The binder covered a largely helical surface of lysozyme from Liberibacter. On one side lay a helix bearing leucines and valines among lysines and arginines; on the other lay a patch where phenylalanines sat beside polar residues, close to the target's N-terminus.

Target sequence: MKFLTQVFKVSPSLIDAGENRISAIGDFVFNLGIARYRGSTLRKRVDVGDWKSASDECKKWCSAGQEKLRGLVLRRKVEADLLLKD

Starting design, a 74-residue minibinder: MDEKYEKFLKGIPPSIMEEVSKLFIEGMELMSKLPESKRREFFEKTDELALDVVDEKISAEEAKEKMEEYIKSQ

In silico complex, binder last:
Amino acid sequence: MKFLTQVFKVSPSLIDAGENRISAIGDFVFNLGIARYRGSTLRKRVDVGDWKSASDECKKWCSAGQEKLRGLVLRRKVEADLLLKD
Amino acid sequence: MDEKYEKFLKGIPPSIMEEVSKLFIEGMELMSKLPESKRREFFEKTDELALDVVDEKISAEEAKEKMEEYIKSQ
């Protein structure tokens, strides 16, 4: 997928981090975009392999409109859990 | 994240969370088969289906079937 190529260019270490972590960041980037990921503290934690901090940072990205917020909270939780599964 | 959303997450059984996780992963795989112009709508559809599963309006199996039908209709 084209957006996974972008993710690996921004975070090369992710290639070897495990399928769960790749899926989590892929889902995040698909949802919120590569530009937001590139500039995020989440990316910084991913790049150094601090998965606990990455999981905590991921959960913060759920502020939006009212009804769509439940969906973002659920999706961020799934991503945060995947970051800790590997 | 405020306390109402923490309570929302705590109320979801672990087995349901696992099913939602699978739904999102399968959604990404299916979304990759769509033209870029249609991927945002599909992503929003998967959010709606996941919430319907959490709210017990449909089963995880029904949600998966609806995702696949959406893809076929595109």
């Amino acid at each position: 997928m084209k957006f996974l190529t972008q993710v690996f260019k921004v975070s090369p270490s992710l290639i070897d981090a495990g399928e769960n972590r790749i899926s989590a960041i892929g889902d995040f980037v698909f949802n919120l975009g590569i530009a937001r990921y590139r500039g995020s503290t989440l990316r910084k934690r991913v790049d150094v392999g601090d998965w606990k901090s990455a999981s905590d940072e991921c959960k913060k990205w759920c502020s939006a409109g009212q009804e769509k917020l439940r969906g973002l909270v659920l999706r961020r939780k799934v991503e945060a859990d995947l970051l800790l599964k590997d | 994240m405020d306390e109402k959303y923490e309570k929302f997450l705590k109320g979801i059984p672990p087995s349901i969370m696992e099913e939602v996780s699978k739904l999102f992963i399968e959604g990404m795989e299916l979304m990759s088969k769509l033209p870029e112009s249609k991927r945002r709508e599909f992503f929003e559809k998967t959010d709606e289906l996941a919430l319907d599963v959490v709210d017990e309006k449909i089963s995880a199996e029904e949600a998966k079937e609806k995702m696949e039908e959406y893809i076929k209709s595109q």

The binder's first helix rested against target R70, V73 and K77. Its second helix stretched from target L74 and V78 across to F30, and its third ran back past target N31 and R75 to R70. Each variant was made from the baseline, the best design up to that point, and compared with it. All structures and binding outcomes here were computed, and none was measured.

## Variant 1: F24->Y

F24->Y left predicted affinity about the same, and the baseline stood. In the middle of helix 2, either ring lay against target L74, R75 and V78, so the site appeared to accommodate the added hydroxyl without rewarding it.

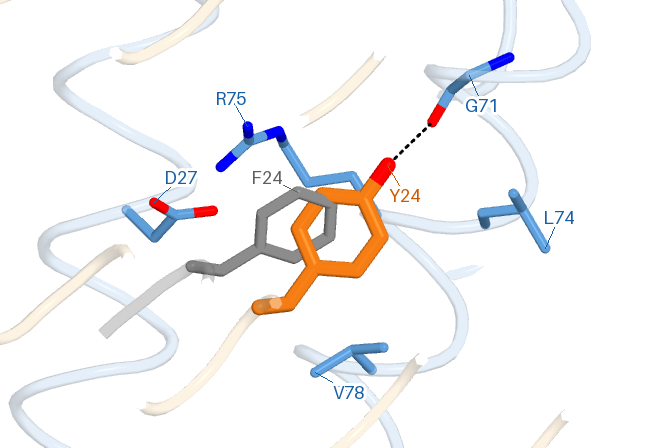
F24->Y beside target L74, R75 and V78, with the old side chain gray, the new one orange and target residues blue. Only one of the repeated predictions is pictured each time, with dashes for its possible hydrogen bonds; the discussion ignores those that don't recur across predictions.

## Variant 2: F43->L

With F43->L, predicted affinity decreased, and the substitution was dropped. From helix 3, the phenylalanine had spanned target F30, N31 and R75, whereas leucine reached only N31. The smaller side chain probably broke a useful link between the two sides of the site.

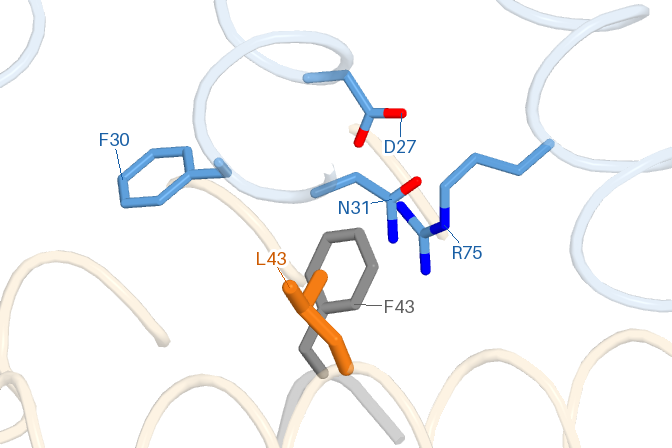
F43->L near target D27, F30, N31 and R75.

## Variant 3: D55->P

D55->P decreased predicted affinity and was discarded. The aspartate had formed a salt bridge with target R70; proline found no lasting partner, and binder T46 lost its hydrogen bond to target R75. Because proline lacks a backbone amide hydrogen, it may also have disturbed helix 3.

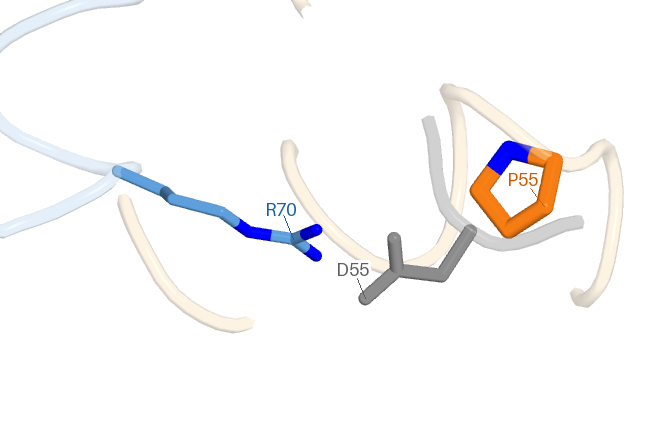
D55->P and target R70.

## Variant 4: M31->S

M31->S produced a large increase in predicted affinity and became the baseline. The helix 2 methionine had pressed against target F30, which serine only grazed. Nearby, binder I25 took over from M28 at target S23, and binder E29 met target F3. Removing bulk may have let the helix settle more comfortably, though these shifts hardly explain so large a gain.

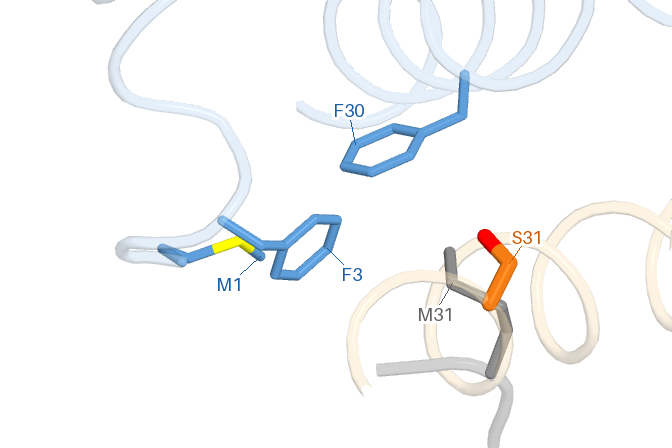
M31->S with target M1, F3 and F30.

## Variant 5: Y5->D + F43->N

Predicted affinity increased with Y5->D + F43->N, and both were carried forward. In helix 1, aspartate gave up tyrosine's contact with target R70 and its hydrogen bond to the target K68 backbone, but formed a salt bridge with that lysine. Binder N43 stayed against target F30 and N31 while hydrogen bonding to the F30 backbone and to target R75. Its amide could thus link both sides of the site, as leucine had not. Either substitution, or both, could have supplied the gain.

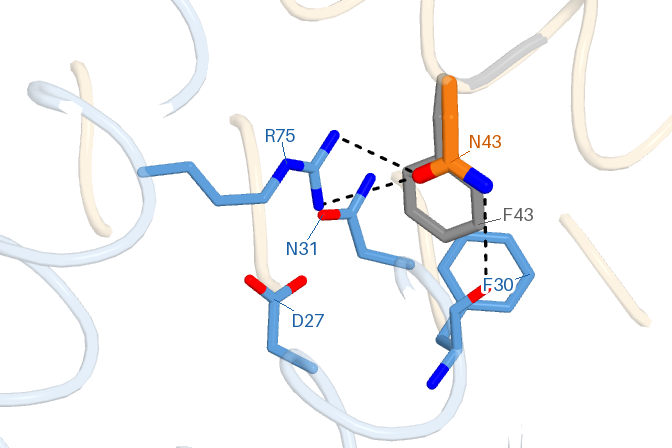
F43->N among target D27, F30, N31 and R75.

## Variant 6: L51->Y

L51->Y brought a decrease in predicted affinity, so leucine stayed. Tyrosine preserved this helix 3 position's contacts with target R70 and G71, reached target L74 and hydrogen bonded to the R70 backbone. However, binder F8 came away from target R70, and binder S21 from target V78. The bulky ring may have won its contacts at the expense of the wider fit.

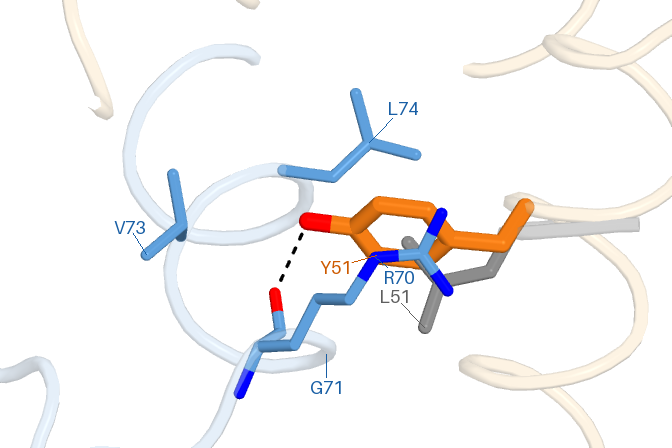
L51->Y beside target R70, G71, V73 and L74.

## Variant 7: R39->E + F42->D

R39->E + F42->D made little difference to predicted affinity and was not adopted. Both original helix 3 residues had touched target F30. Glutamate still did so despite the reversed charge, presumably through its methylene groups, while aspartate lost hold. New contacts from binder I25 to target D27 and L82 may have compensated.

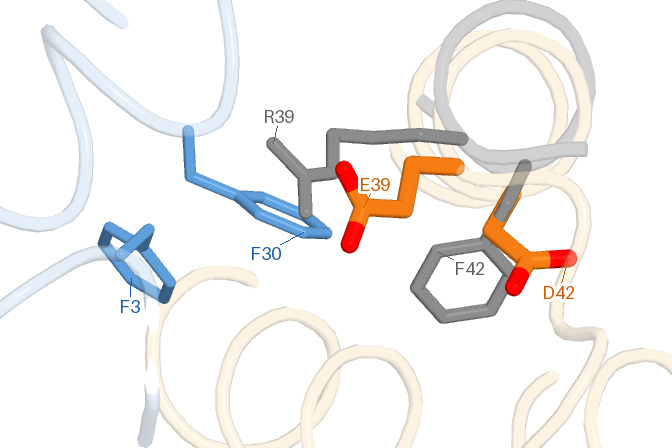
R39->E + F42->D near target F3 and F30.

## Variant 8: F8->A + L9->Y

Predicted affinity held roughly steady with F8->A + L9->Y, leaving the baseline in place. In helix 1, alanine could not replace the ring against target R70, and tyrosine kept target L74 and K77 but lost V73. A new salt bridge between binder E6 and target K59 may have helped balance these losses.

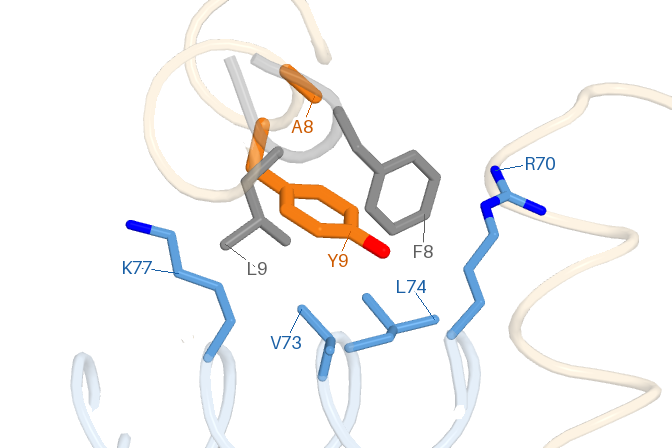
F8->A + L9->Y with target R70, V73, L74 and K77.

## Variant 9: L51->V

L51->V decreased predicted affinity and was set aside. The shorter valine touched target R70 but no longer G71, and binder L9 and V20 both slipped off target L74. Together with the tyrosine result, this suggested that leucine had a suitable size and shape for the space beside the target glycine.

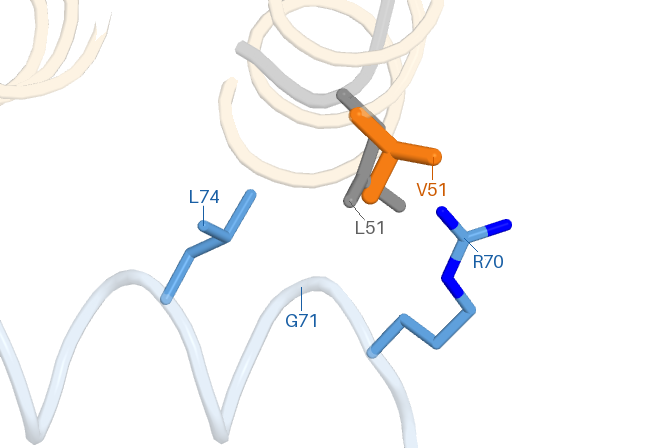
L51->V beside target R70, G71 and L74.

## Variant 10: D5->I + M28->V + N43->R

With D5->I + M28->V + N43->R, predicted affinity decreased sharply, and none was kept. Isoleucine could not form the salt bridge with target K68. In helix 2, valine fell short of target S23 and G26, which the long, flexible methionine had reached. Arginine traded the hydrogen bonds to target F30 and R75 for one to the target N31 backbone. Each loss was a plausible cause, but their shares could not be separated.

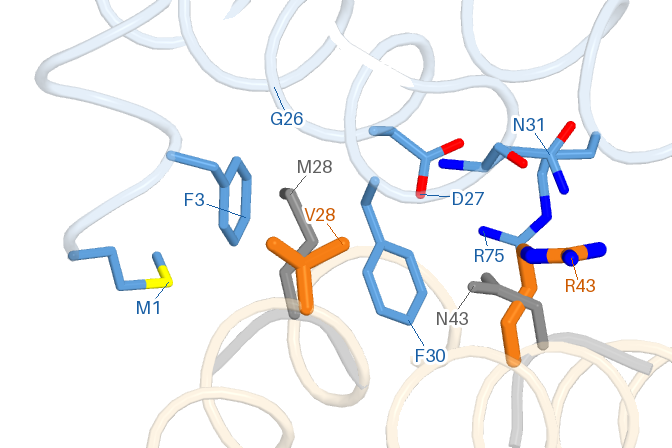
M28->V + N43->R among target F3, G26, D27, F30, N31 and R75.

## Variant 11: F24->K + N43->R

A large decrease in predicted affinity followed F24->K + N43->R, so the baseline remained. Lysine lost the ring's contact with target L74 and placed a positive charge near target R75. Arginine lay against target F30 and N31 without asparagine's hydrogen bonds. Added positive charge probably suited this already basic region poorly, although neither substitution was tested alone.

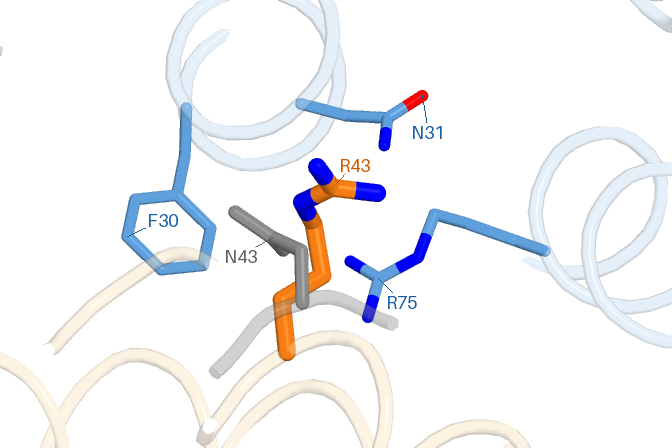
N43->R near target F30, N31 and R75.

## Variant 12: E18->Q

After E18->Q, predicted affinity was essentially unchanged, and glutamate was retained. The neutral amide gave up the salt bridge from helix 2 to target K85 and found no replacement. That ion pair apparently contributed little, as is common where water competes for charges at an interface's edge.

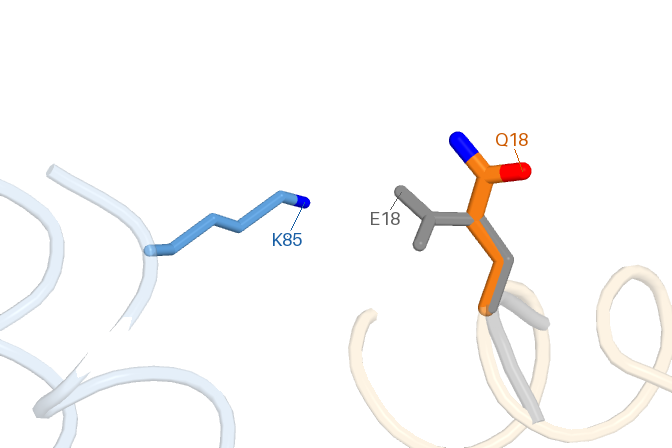
E18->Q and target K85.

## Variant 13: F42->M

F42->M decreased predicted affinity and went no further. The binder's phenylalanine had rested on target F30, while methionine made no persistent contact, and binder M28 also lost target S23. Losing the packing between rings may have mattered, but it cannot be the whole explanation: the same contact had vanished without net cost in R39->E + F42->D.

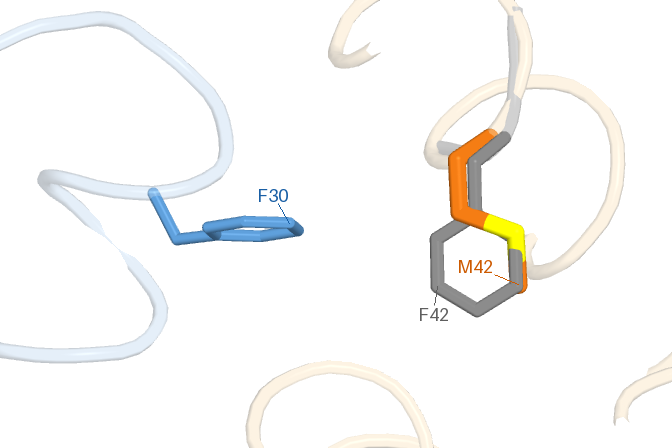
F42->M and target F30.

## Variant 14: D5->L + F42->N + V54->I

Predicted affinity decreased greatly with D5->L + F42->N + V54->I, which was discarded. Leucine touched target L69 and V73 but sacrificed the salt bridge to target K68, and asparagine left target F30. Isoleucine, in helix 3, met target L74 just as valine had. Binder M1 also lost target K59, C62 and V73, as in the variant containing D5->I, hinting that the aspartate helped position the binder's N-terminus.

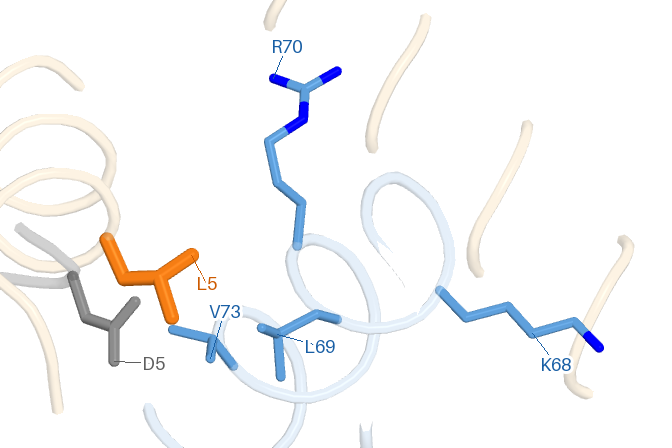
D5->L beside target K68, L69, R70 and V73.

## Variant 15: L9->V + F24->M + D47->I

L9->V + F24->M + D47->I caused a steep decrease in predicted affinity and was not kept. Valine lost target V73 and L74, whereas methionine preserved the partners of binder F24. In helix 3, isoleucine removed the salt bridge to target R75, and nearby binder N43 lost its hydrogen bond to the target F30 backbone. Thinner hydrophobic packing and a disrupted polar network could both have contributed.

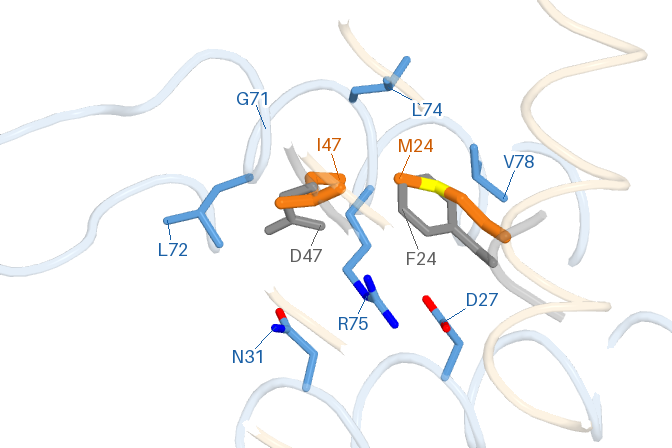
F24->M + D47->I among target G71, L74, R75 and V78.

## Variant 16: G27->A + R39->Y + M67->L

G27->A + R39->Y + M67->L increased predicted affinity, giving a new baseline. Tyrosine replaced arginine against target F30, offering an aromatic partner for that ring. Alanine, like glycine, only brushed target F30, but it generally favors a helix more and may have steadied helix 2. Position 67, in helix 4, had no stable target contact with either side chain. Binder N43 also gained a backbone hydrogen bond to target R75. No single substitution could be credited.

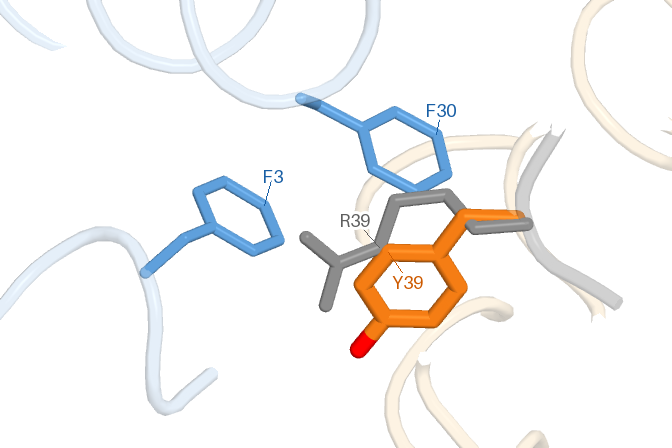
R39->Y near target F3 and F30.

## Variant 17: M28->V + E29->I + L51->N

With M28->V + E29->I + L51->N came a large decrease in predicted affinity, and the baseline stood. Valine again missed target S23 and G26, while position 29 remained only loosely in touch with target M1. Asparagine hydrogen bonded to target R70 but left G71, and binder L9 and V20 lost target L74, echoing L51->V. The new hydrogen bonds apparently could not make up for the lost packing.

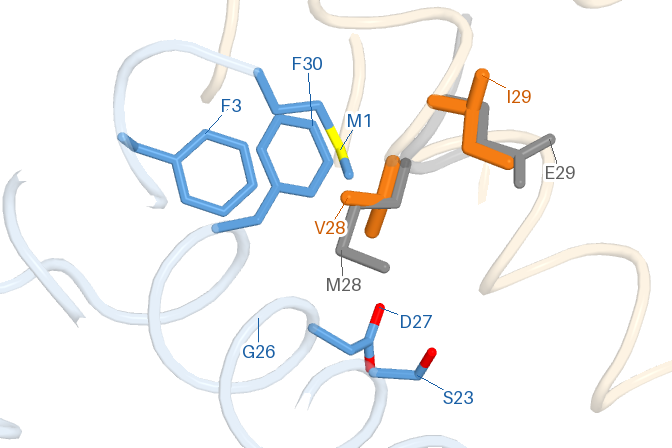
M28->V + E29->I with target M1, F3, S23, G26, D27 and F30.

## Variant 18: D5->Q + D47->Y + A50->S

D5->Q + D47->Y + A50->S strongly decreased predicted affinity and was dropped. Replacing the aspartates removed their salt bridges to target K68 and R75, and binder D2 lost its own bridge to K68. Serine in helix 3, like alanine before it, scarcely reached target L74. The loss of charge pairing seemed the likeliest cause, though the substitutions were not tested separately.

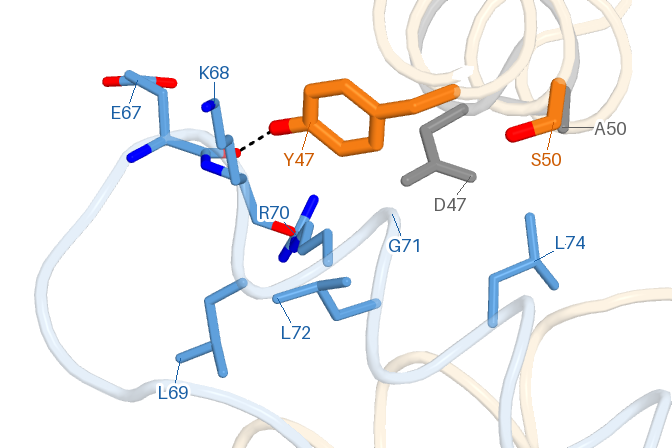
D47->Y + A50->S near target K68, R70, G71 and L74.

## Variant 19: M17->F + F42->L

Predicted affinity barely moved with M17->F + F42->L, so neither was adopted. In helix 2, phenylalanine extended methionine's contact with target L74 to K77, V78 and D81, while leucine kept position 42 against target F30. The broader coverage brought no net benefit, though opposing effects of the two substitutions could have cancelled.

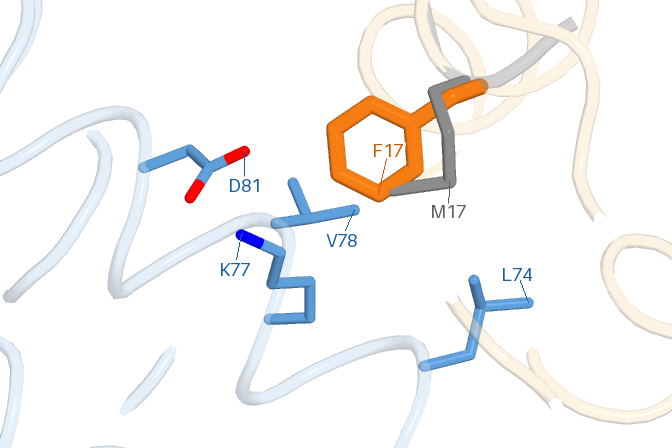
M17->F beside target L74, K77, V78 and D81.

## The resulting design

The best design overall was variant 16, which carried Y5->D + G27->A + M31->S + R39->Y + F43->N + M67->L relative to the start. Its predicted affinity was far higher than that of the starting design, and its interface was modelled with confidence.

Final sequence: MDEKDEKFLKGIPPSIMEEVSKLFIEAMELSSKLPESKYREFNEKTDELALDVVDEKISAEEAKEKLEEYIKSQ

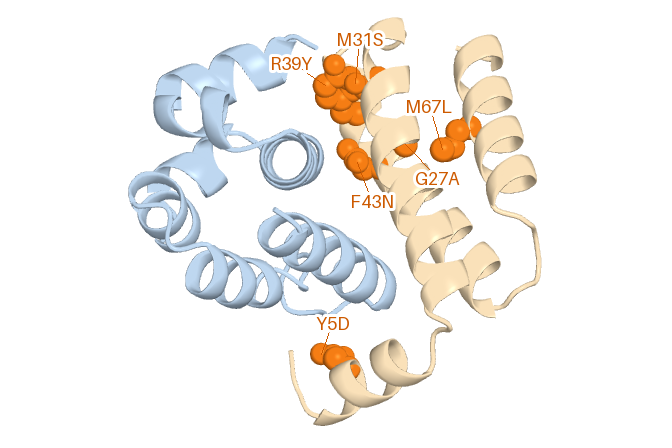
The whole final complex, with the target pale blue, the binder pale orange and side chains that differ from the start as orange spheres.

## What this target wants from a binder

Along the target's basic helix, the predictions favored hydrophobic packing bordered by acidic and polar partners. Binder L9, M17, V20, F24 and V54 covered target V73, L74 and V78, while leucine at position 51 suited target R70 and G71 better than tyrosine or valine. Binder D5 paired with target K68 and binder D47 with target R75, and binder N43 linked that arginine to the target F30 backbone. Support for these polar choices came from combined substitutions.

Around target F30, the predictions favored a small residue at binder position 31, where serine gave the only gain traceable to one substitution. The preferred design surrounded it with a long methionine at position 28 and aromatic rings at 39 and 42, although some paired replacements of those rings were tolerated.

The predictions argued against proline at binder position 55, leucine at 43 and methionine at 42. They also disfavored combinations that removed the charge of binder D5 or D47, shortened M28, or put positive side chains near target R75. Extra contacts alone were a poor guide, since larger rings at binder positions 17 and 51 touched more of the target in variants whose predicted affinity did not increase.